Edits to a minibinder against the protease atp23

A tryptophan at the end of a helix, just before a proline, marked the site on the target, mitochondrial inner membrane protease atp23 from Emericella nidulans. A 65-residue minibinder faced it mainly with its strands. All structures and binding effects here were computed, not measured.

Target sequence: MPNSQTSNSQPQVSEKDVDTGFRKGDDTFTHWRNVFNILTGRMTDEGIEQFRVARDLRNEAADCKRCEDQRDYLLQWSPIIRYMSDSIRQLGGDLSSHNIYCRRCTNRKAGGFDPEYGILICANEMKDQGHLEDTMAHEMVHAYDHLRFKVDWTNNLRHAACTEIRASSLSGECRWAREFFRRGQWKLTQQHQECVRRRAVLSVMARPGCQDKGHAEKVVNEVWDSCFRDTRPFDEIFR

Starting binder: MEKLESFSFKKGVRLTLYRYKVDGKNVYYLIASYSDDDGGSIFFKVKWSKNEKKVRRLFRRLVRR

Predicted complex (target, then binder):
């Protein structure tokens, strides 16, 4: 008695019928076949994502170990990380290795700050120690802001915009030192500000209360002058 | 933290070399800063290292430009 009920759940996936160009396997041949397919354009966007996911899963233990080692090194030696840690402590907070977490993430973001749990670093998204340093400093500015004026992450887009402007600016992630010194261009401040604005708009767009890009831009512009010029806690040290 | 040297470029850009002590050891921190027409200051890291020669070499190279 043939059961046609299974016809709706056709085995619609054989690798031959739905060809993303990605092939499962950890062997050397399969790896180079996947790389070849990426470089020659024989892999779909879905196939590229399948390759990235497989790579991140394979590398998870190593990525997290490296992230934790570099986190601890930066907590000990990095001037900006030490200064942010001290500033947070002066406000009654505590950020250290026990609440800065290295994990594999799936959202392609570098990390995040949660007032209750601390800092998340996406180990699989870290390019190098400098990128980790920038990410840690960025999230520590959020922690500092939260302790200083009780950021309303849920209901106040102006608060979210303000702390993002500050974090993107003060972390150094929008640095243009290579461009500044290589080209001798005197538009360094314009390029820095454009980077900070863009990151702040993207961050506000991700918040639940944000309607669209235009709404995010309006909010960022409304708080820009006050928040971009607010260089605490650095204004007493580096003036 | 101790300021060791500073150089001001045109248009309000300044490069400053600092020395920090961490557990009795020196760490050198090179910071760029700038002001806009309204007097605001923004700071960003250029480089830090425990190797003084490396950071001072970069400072001198950047100042000569």
């Amino acid at each position: 008695m043939p059961n046609s009920q299974t016809s709706n759940s056709q085995p619609q996936v054989s690798e031959k019928d739905v060809d993303t160009g990605f092939r499962k396997g950890d062997d050397t041949f399969t790896h180079w076949r996947n790389v070849f397919n990426i470089l020659t354009g024989r892999m779909t966007d879905e196939g590229i994502e399948q390759f990235r996911v497989a790579r991140d899963l394979r590398n998870e233990a190593a990525d997290c170990k490296r992230c934790e080692d570099q986190r601890d090194y930066l907590l000990q030696w990095s001037p900006i990380i030490r200064y942010m840690s001290d500033s947070i402590r002066q406000l009654g907070g505590d950020l250290s290795s026990h609440n800065i977490y290295c994990r594999r993430c799936t959202n392609r973001k570098a990390g995040g700050f949660d007032p209750e749990y601390g800092i998340l670093i996406c180990a699989n998204e870290m390019k190098d120690q400098g990128h980790l340093e920038d990410t840690m400093a960025h999230e520590m500015v959020h922690a500092y802001d939260h302790l200083r004026f009780k950021v309303d992450w849920t209901n106040n887009l102006r608060h979210a915009a303000c702390t993002e402007i500050r974090a993107s600016s003060l972390s150094g992630e929008c640095r243009w030192a290579r461009e500044f010194f290589r080209r001798g261009q005197w538009k360094l401040t314009q390029q820095h500000q454009e980077c900070v604005r863009r990151r702040a708009v993207l961050s506000v767009m991700a918040r639940p209360g944000c309607q669209d890009k235009g709404h995010a831009e309006k909010v960022v512009n409304e708080v820009w002058d006050s928040c971009f010029r607010d260089t605490r806690p650095f204004d007493e040290i580096f003036r | 933290m101790e300021k060791l040297e500073s150089f001001s470029f045109k248009k309000g850009v300044r490069l400053t070399l600092y020395r920090y002590k961490v557990d009795g050891k020196n760490v050198y921190y090179l910071i760029a800063s700038y002001s806009d027409d309204d007097g605001g200051s923004i700071f960003f890291k250029v480089k830090w290292s425990k190797n003084e020669k490396k950071v001072r070499r970069l400072f001198r190279r950047l100042v000569r430009r």

The first mutant combined F9K and F44E. Binder F9 had rested on target F181 and W186, and F44 on target R175. With these edits, the binder was predicted to bind more tightly, and both were kept. K9 lay against target F180 and F181, while E44 hydrogen-bonded to the target backbone at W176 and A177. A carboxylate probably suited these amides and the neighbouring arginine, though neither edit was tested alone.

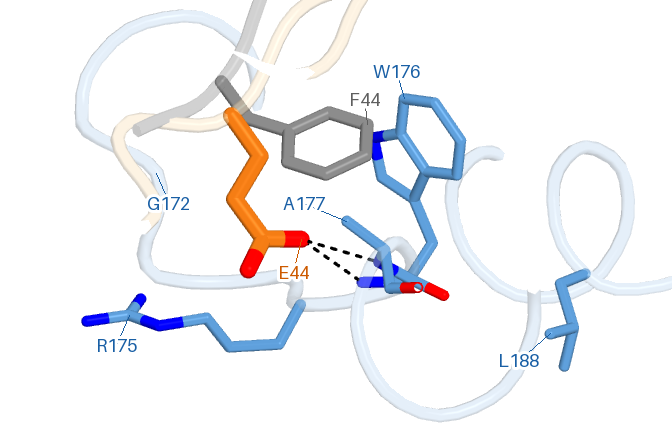
F44E near target R175, W176 and A177, with the old side chain gray, the new one orange and target residues blue. Each close-up shows one of several predicted models, with close polar atoms joined by dashes; the text follows the consensus of the predictions, so the two can differ.

Next came D37P and K45W. Binder D37 had no steady contact; K45 touched target I80 and E133 and paired with D134, but sat near positive R175. As a result of the edits, predicted affinity increased, and both were carried forward. P37 grazed target R229. W45 met target P79, I80 and F234, its backbone hydrogen-bonding to R175. Covering this nonpolar patch and removing a repulsion may both have helped.

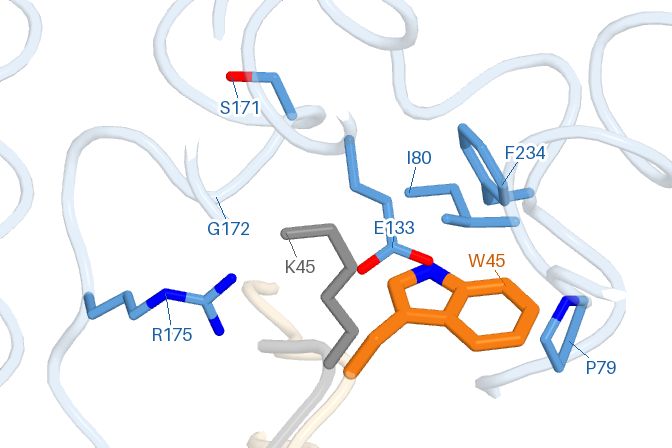
K45W beside target P79, I80, R175 and F234.

A32D and S41V changed residues lying on target W176 and F238, respectively. The direction of predicted binding was sharply downward. The pose shifted, D32 formed a salt bridge with target R182, and V41 only brushed T231. The bridge perhaps could not repay placing a charge beside aromatic rings.

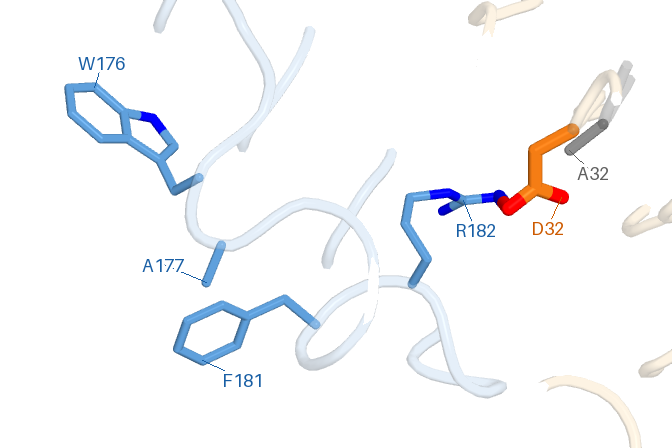
A32D among target W176, F181 and R182.

K11Y and Y34W replaced residues touching target W186 and T189, respectively. This mutant was predicted to bind more loosely than the best design so far. Both new rings met target W186, and Y11 also reached F180. Position 34 had left target T189, a possible cost.

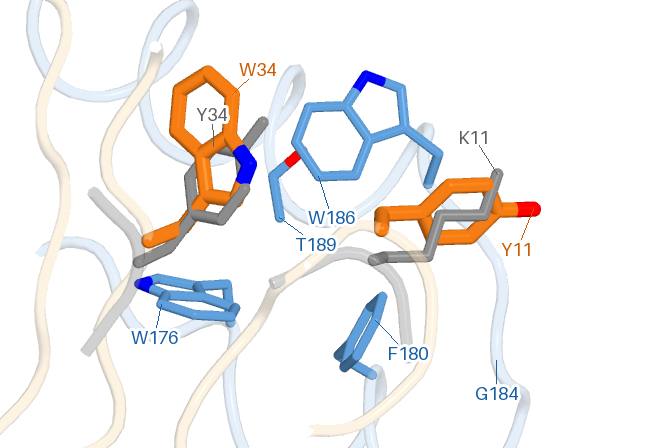
K11Y and Y34W near target F180, W186 and T189.

S8D came with Y20T. Binder S8 had no lasting contact, while Y20 lay on target P79 and R82 and hydrogen-bonded to the W77 backbone. Predicted affinity rose slightly as a result, making this the best design so far. Neither new residue held a steady contact, so the contacts did not explain the gain.

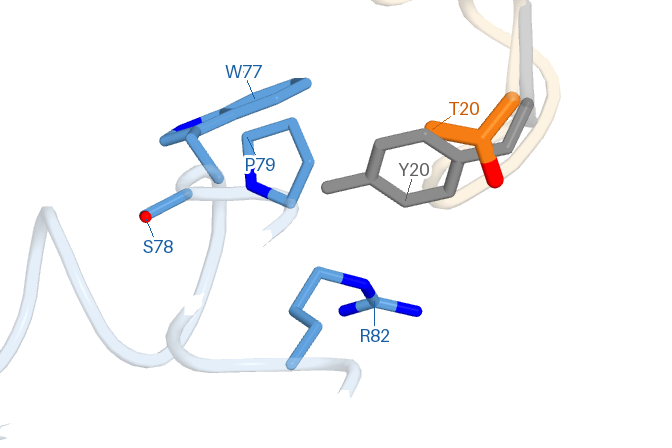
Y20T beside target W77, P79 and R82.

M1H and G40W followed. Binder M1 had touched target Y83, E236 and I237, and G40 had skimmed F228 and R229. In sum, computed binding moved in neither direction, and the edits were not kept. H1 retained only target I237, while W40 settled against F228 and R229, so loss and gain may have cancelled.

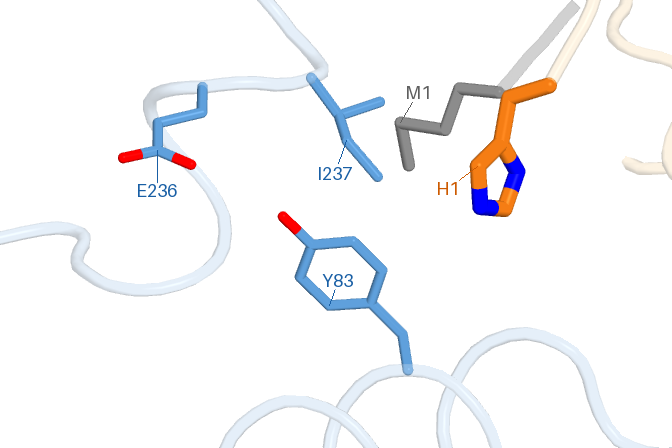
M1H near target Y83, E236 and I237.

I42S was paired with W45R. Binder I42 had nestled among target W176, T189, H192 and F228, and W45 against P79, I80 and F234. The mutant was predicted to bind far more loosely. S42 hydrogen-bonded to target W176 and H192; R45 formed salt bridges with target E133 and D134 but approached R175. The polar links apparently could not replace nonpolar packing.

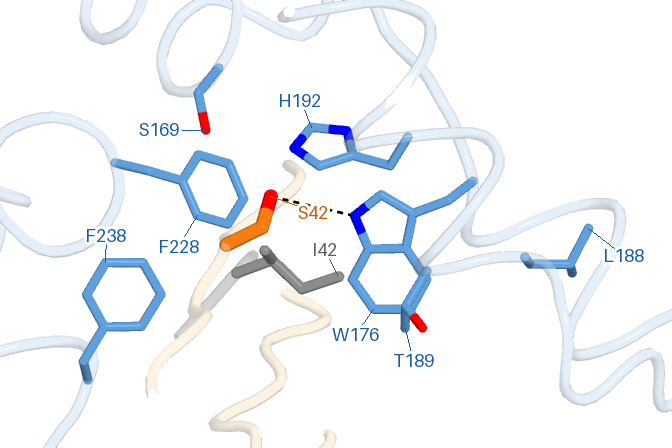
I42S among target W176, T189, H192 and F228.

S35D and E44F came next. Binder S35 had grazed target F238, while E44 bonded to the target's W176 and A177 backbone and formed a salt bridge with R175. With these edits, modelled affinity fell steeply. The pose shifted, D35 had no steady partner, and F44 lay on target R175, F180 and H192. Losing the glutamate's polar bonds was a likely cause.

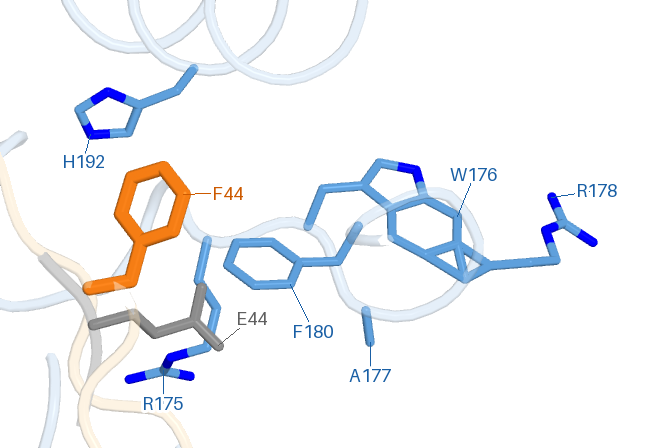
E44F near target R175, F180 and H192.

Another mutant joined E44F with W48Y. Binder E44 had held target R175 through A177; W48 had touched target Y73 and W77 through P79 and hydrogen-bonded to E133. Predicted binding went downward. In a shifted pose, F44 touched target R175 through A177, F180 and F181 without polar bonds, and Y48 kept only P79. Either loss could have mattered.

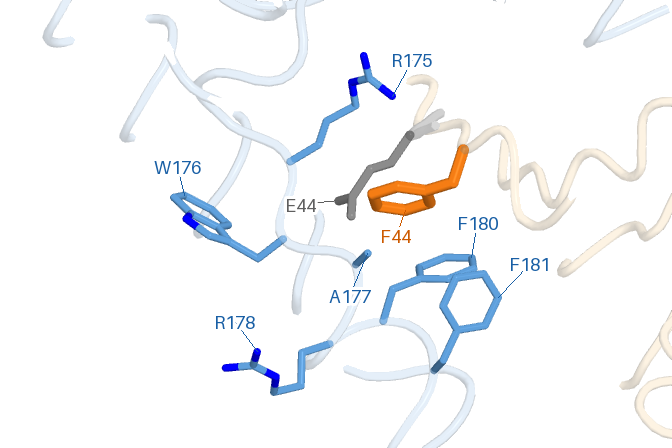
E44F beside target R175, W176, F180 and F181.

W45K and V46L altered the tryptophan on target P79, I80 and F234 and a valine just reaching target A177. The binder was predicted to hold much more loosely. It adopted a different pose, with K45 on target P79 and L46 lacking steady contact. Returning a charge to the nonpolar patch may have unsettled the interface.

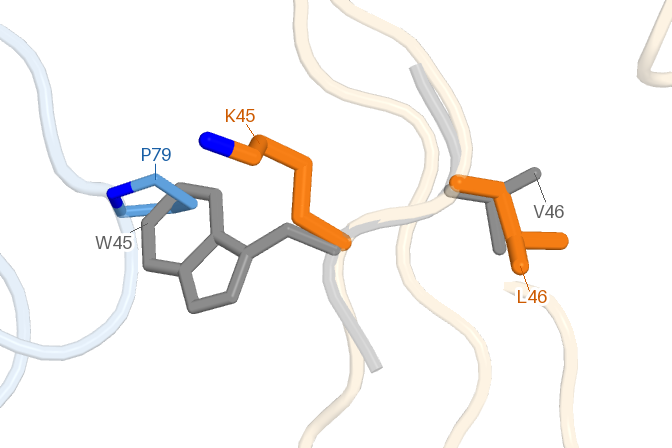
W45K and V46L near target P79, with the old binder laid onto the new pose.

S33R and E44F replaced the serine on target F238 and the glutamate bonded to target R175 through A177. Computed affinity decreased greatly as a result. The pose shifted, R33 hydrogen-bonded to the target backbone at F238 and R239, and F44 met R175, F180 and F181. The new bonds seemingly did not make up for the glutamate's.

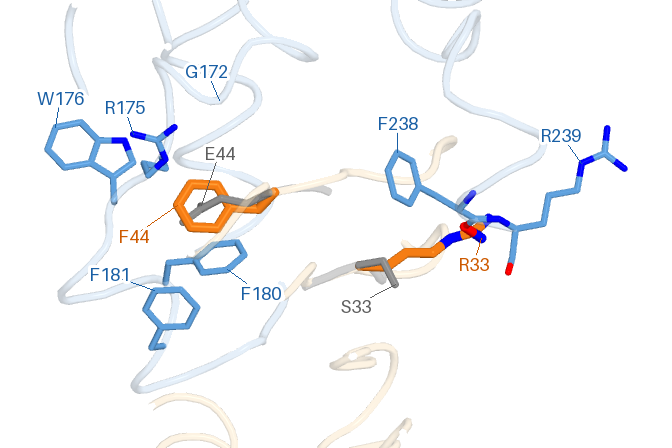
E44F and S33R with target R175, F180, F238 and R239.

K9F came with F43E. Binder K9 had leaned on target F180 and F181, and F43 on L170, F234, I237 and F238. The predicted direction for binding was steeply downward. F9 kept the lysine's partners, but E43 had none, suggesting that the cost lay in taking a ring out of a hydrophobic cluster.

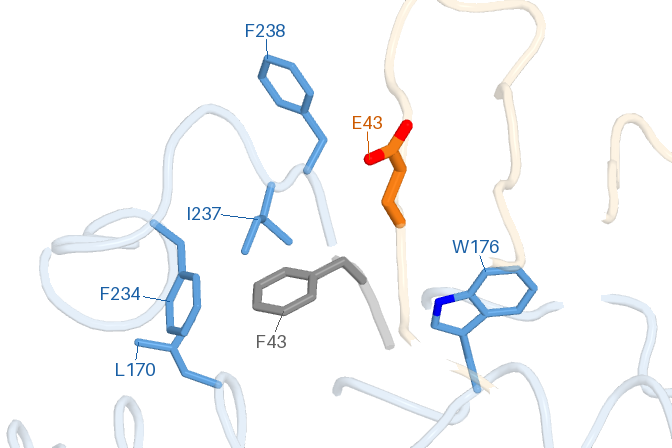
F43E among target L170, F234, I237 and F238.

K10V and G40Y changed residues in faint contact, K10 with target F180 and G40 with target F228 and R229. This mutant was expected to bind more loosely. V10 rested on target F180 and W186, and Y40 on F228 and R229. Binder M1 and K3 lost some contacts, but no clear cause emerged.

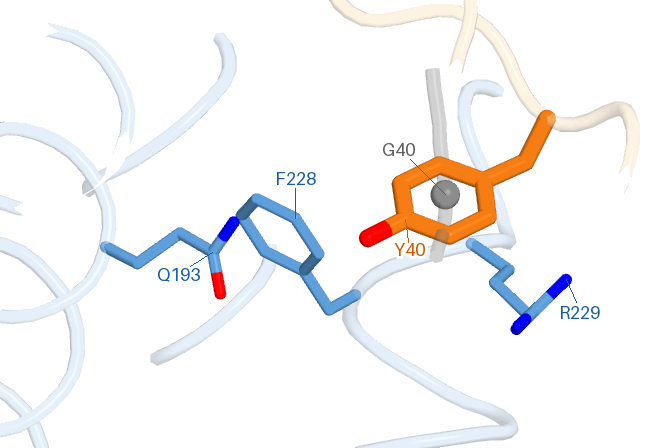
G40Y near target Q193, F228 and R229.

Y29F and E44F edited the tyrosine on target P79 and the glutamate at target R175 through A177. Predicted affinity consequently decreased. The pose shifted, F29 added target F238, and F44 met R175, F180 and H192. E44F had now accompanied a shift and weaker predicted binding with several different partner edits, which implicated the loss of the glutamate.

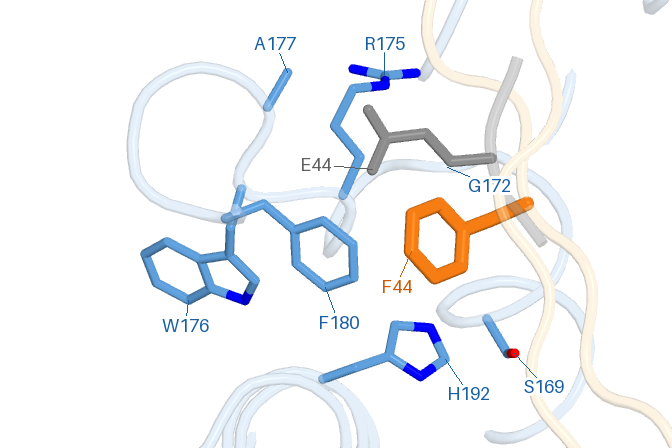
E44F near target R175, W176, A177 and H192.

M1W and Y34F replaced the methionine on target Y83, E236 and I237 and the tyrosine on target T189. Modelled binding headed downward. W1 lay on target P79 and Y83, and F34 on W186. As with Y34W, position 34 had left target T189, hinting that tyrosine fitted there better.

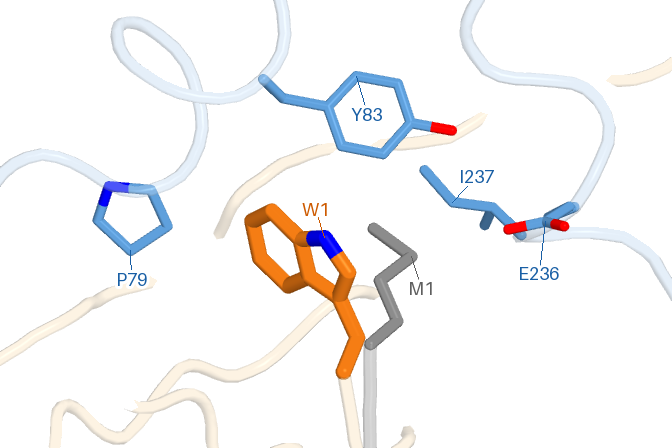
M1W beside target P79, Y83, E236 and I237.

V22Y accompanied W45L. Binder V22 had touched target W77 and R82, and W45 had covered P79, I80 and F234. The mutant was predicted to bind about like the best design so far, and was not kept. Y22 added target P79, while L45 retained I80 and the backbone hydrogen bond to R175. Leucine seemed tolerable, although Y22 may have compensated.

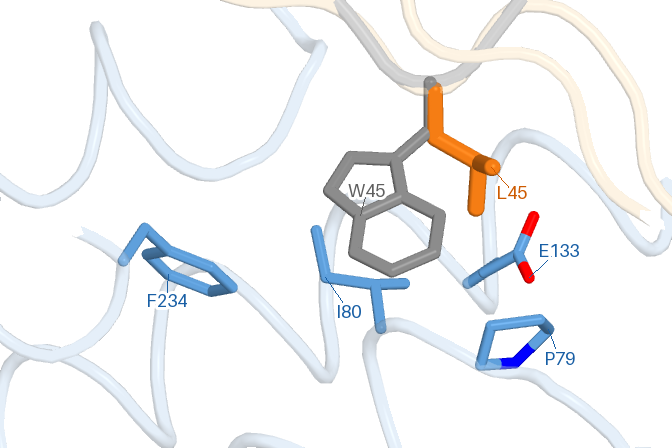
W45L near target P79, I80 and F234.

K11M and S33E changed residues resting on target W186 and F238, respectively. As a result, computed affinity dropped. M11 moved to target F180, and E33 only grazed W176 and F238. An acid may have been ill suited between those rings, though the edits were not separated.

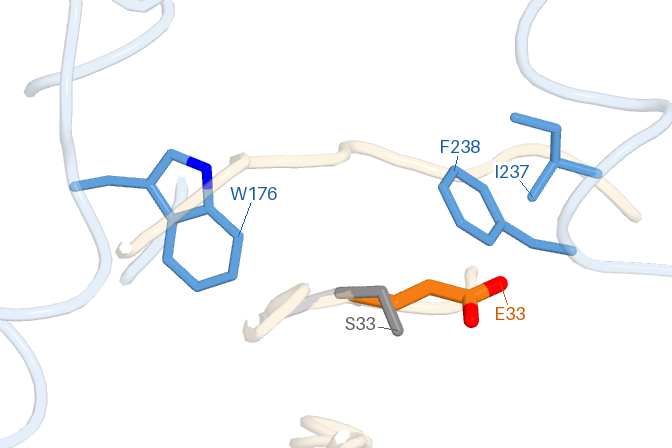
S33E beside target W176, I237 and F238.

The best design overall carried S8D, F9K, Y20T, D37P, F44E and K45W. It had a confidently modelled interface and was predicted to bind far better than the start.

Final binder: MEKLESFDKKKGVRLTLYRTKVDGKNVYYLIASYSDPDGGSIFEWVKWSKNEKKVRRLFRRLVRR

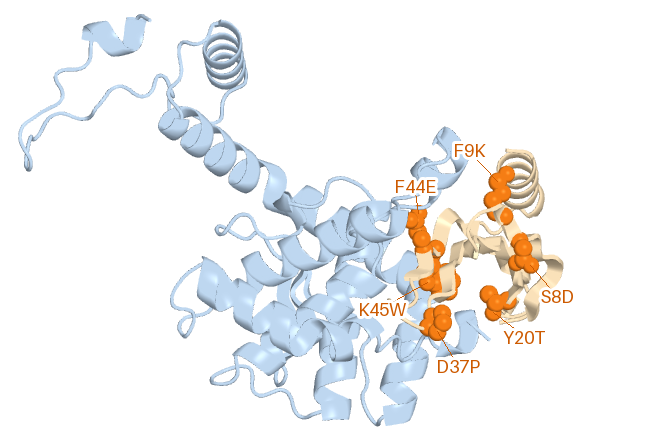
The final complex, with the target pale blue, the binder pale orange and side chains that differ from the start as orange spheres.

The predictions favored an interface carried by the binder's fourth strand, though paired edits left each residue's share uncertain. They preferred nonpolar I42 against target W176, H192 and F228, and aromatic F43 against target L170, F234, I237 and F238. Binder position 44 was best served by a glutamate, pairing with target R175 and accepting hydrogen bonds from the backbone beside it. Position 45 suited a hydrophobic side chain, tryptophan or perhaps leucine, on target I80. Binder W48 around target W77, and Y34 on target T189, appeared worth keeping.

The predictions went against mutants with phenylalanine at binder position 44, positive charge at 45, serine at 42, or acids at 32, 33 or 43. Extra rings at the margins brought no predicted gain, nor did new salt bridges made at the expense of nonpolar packing.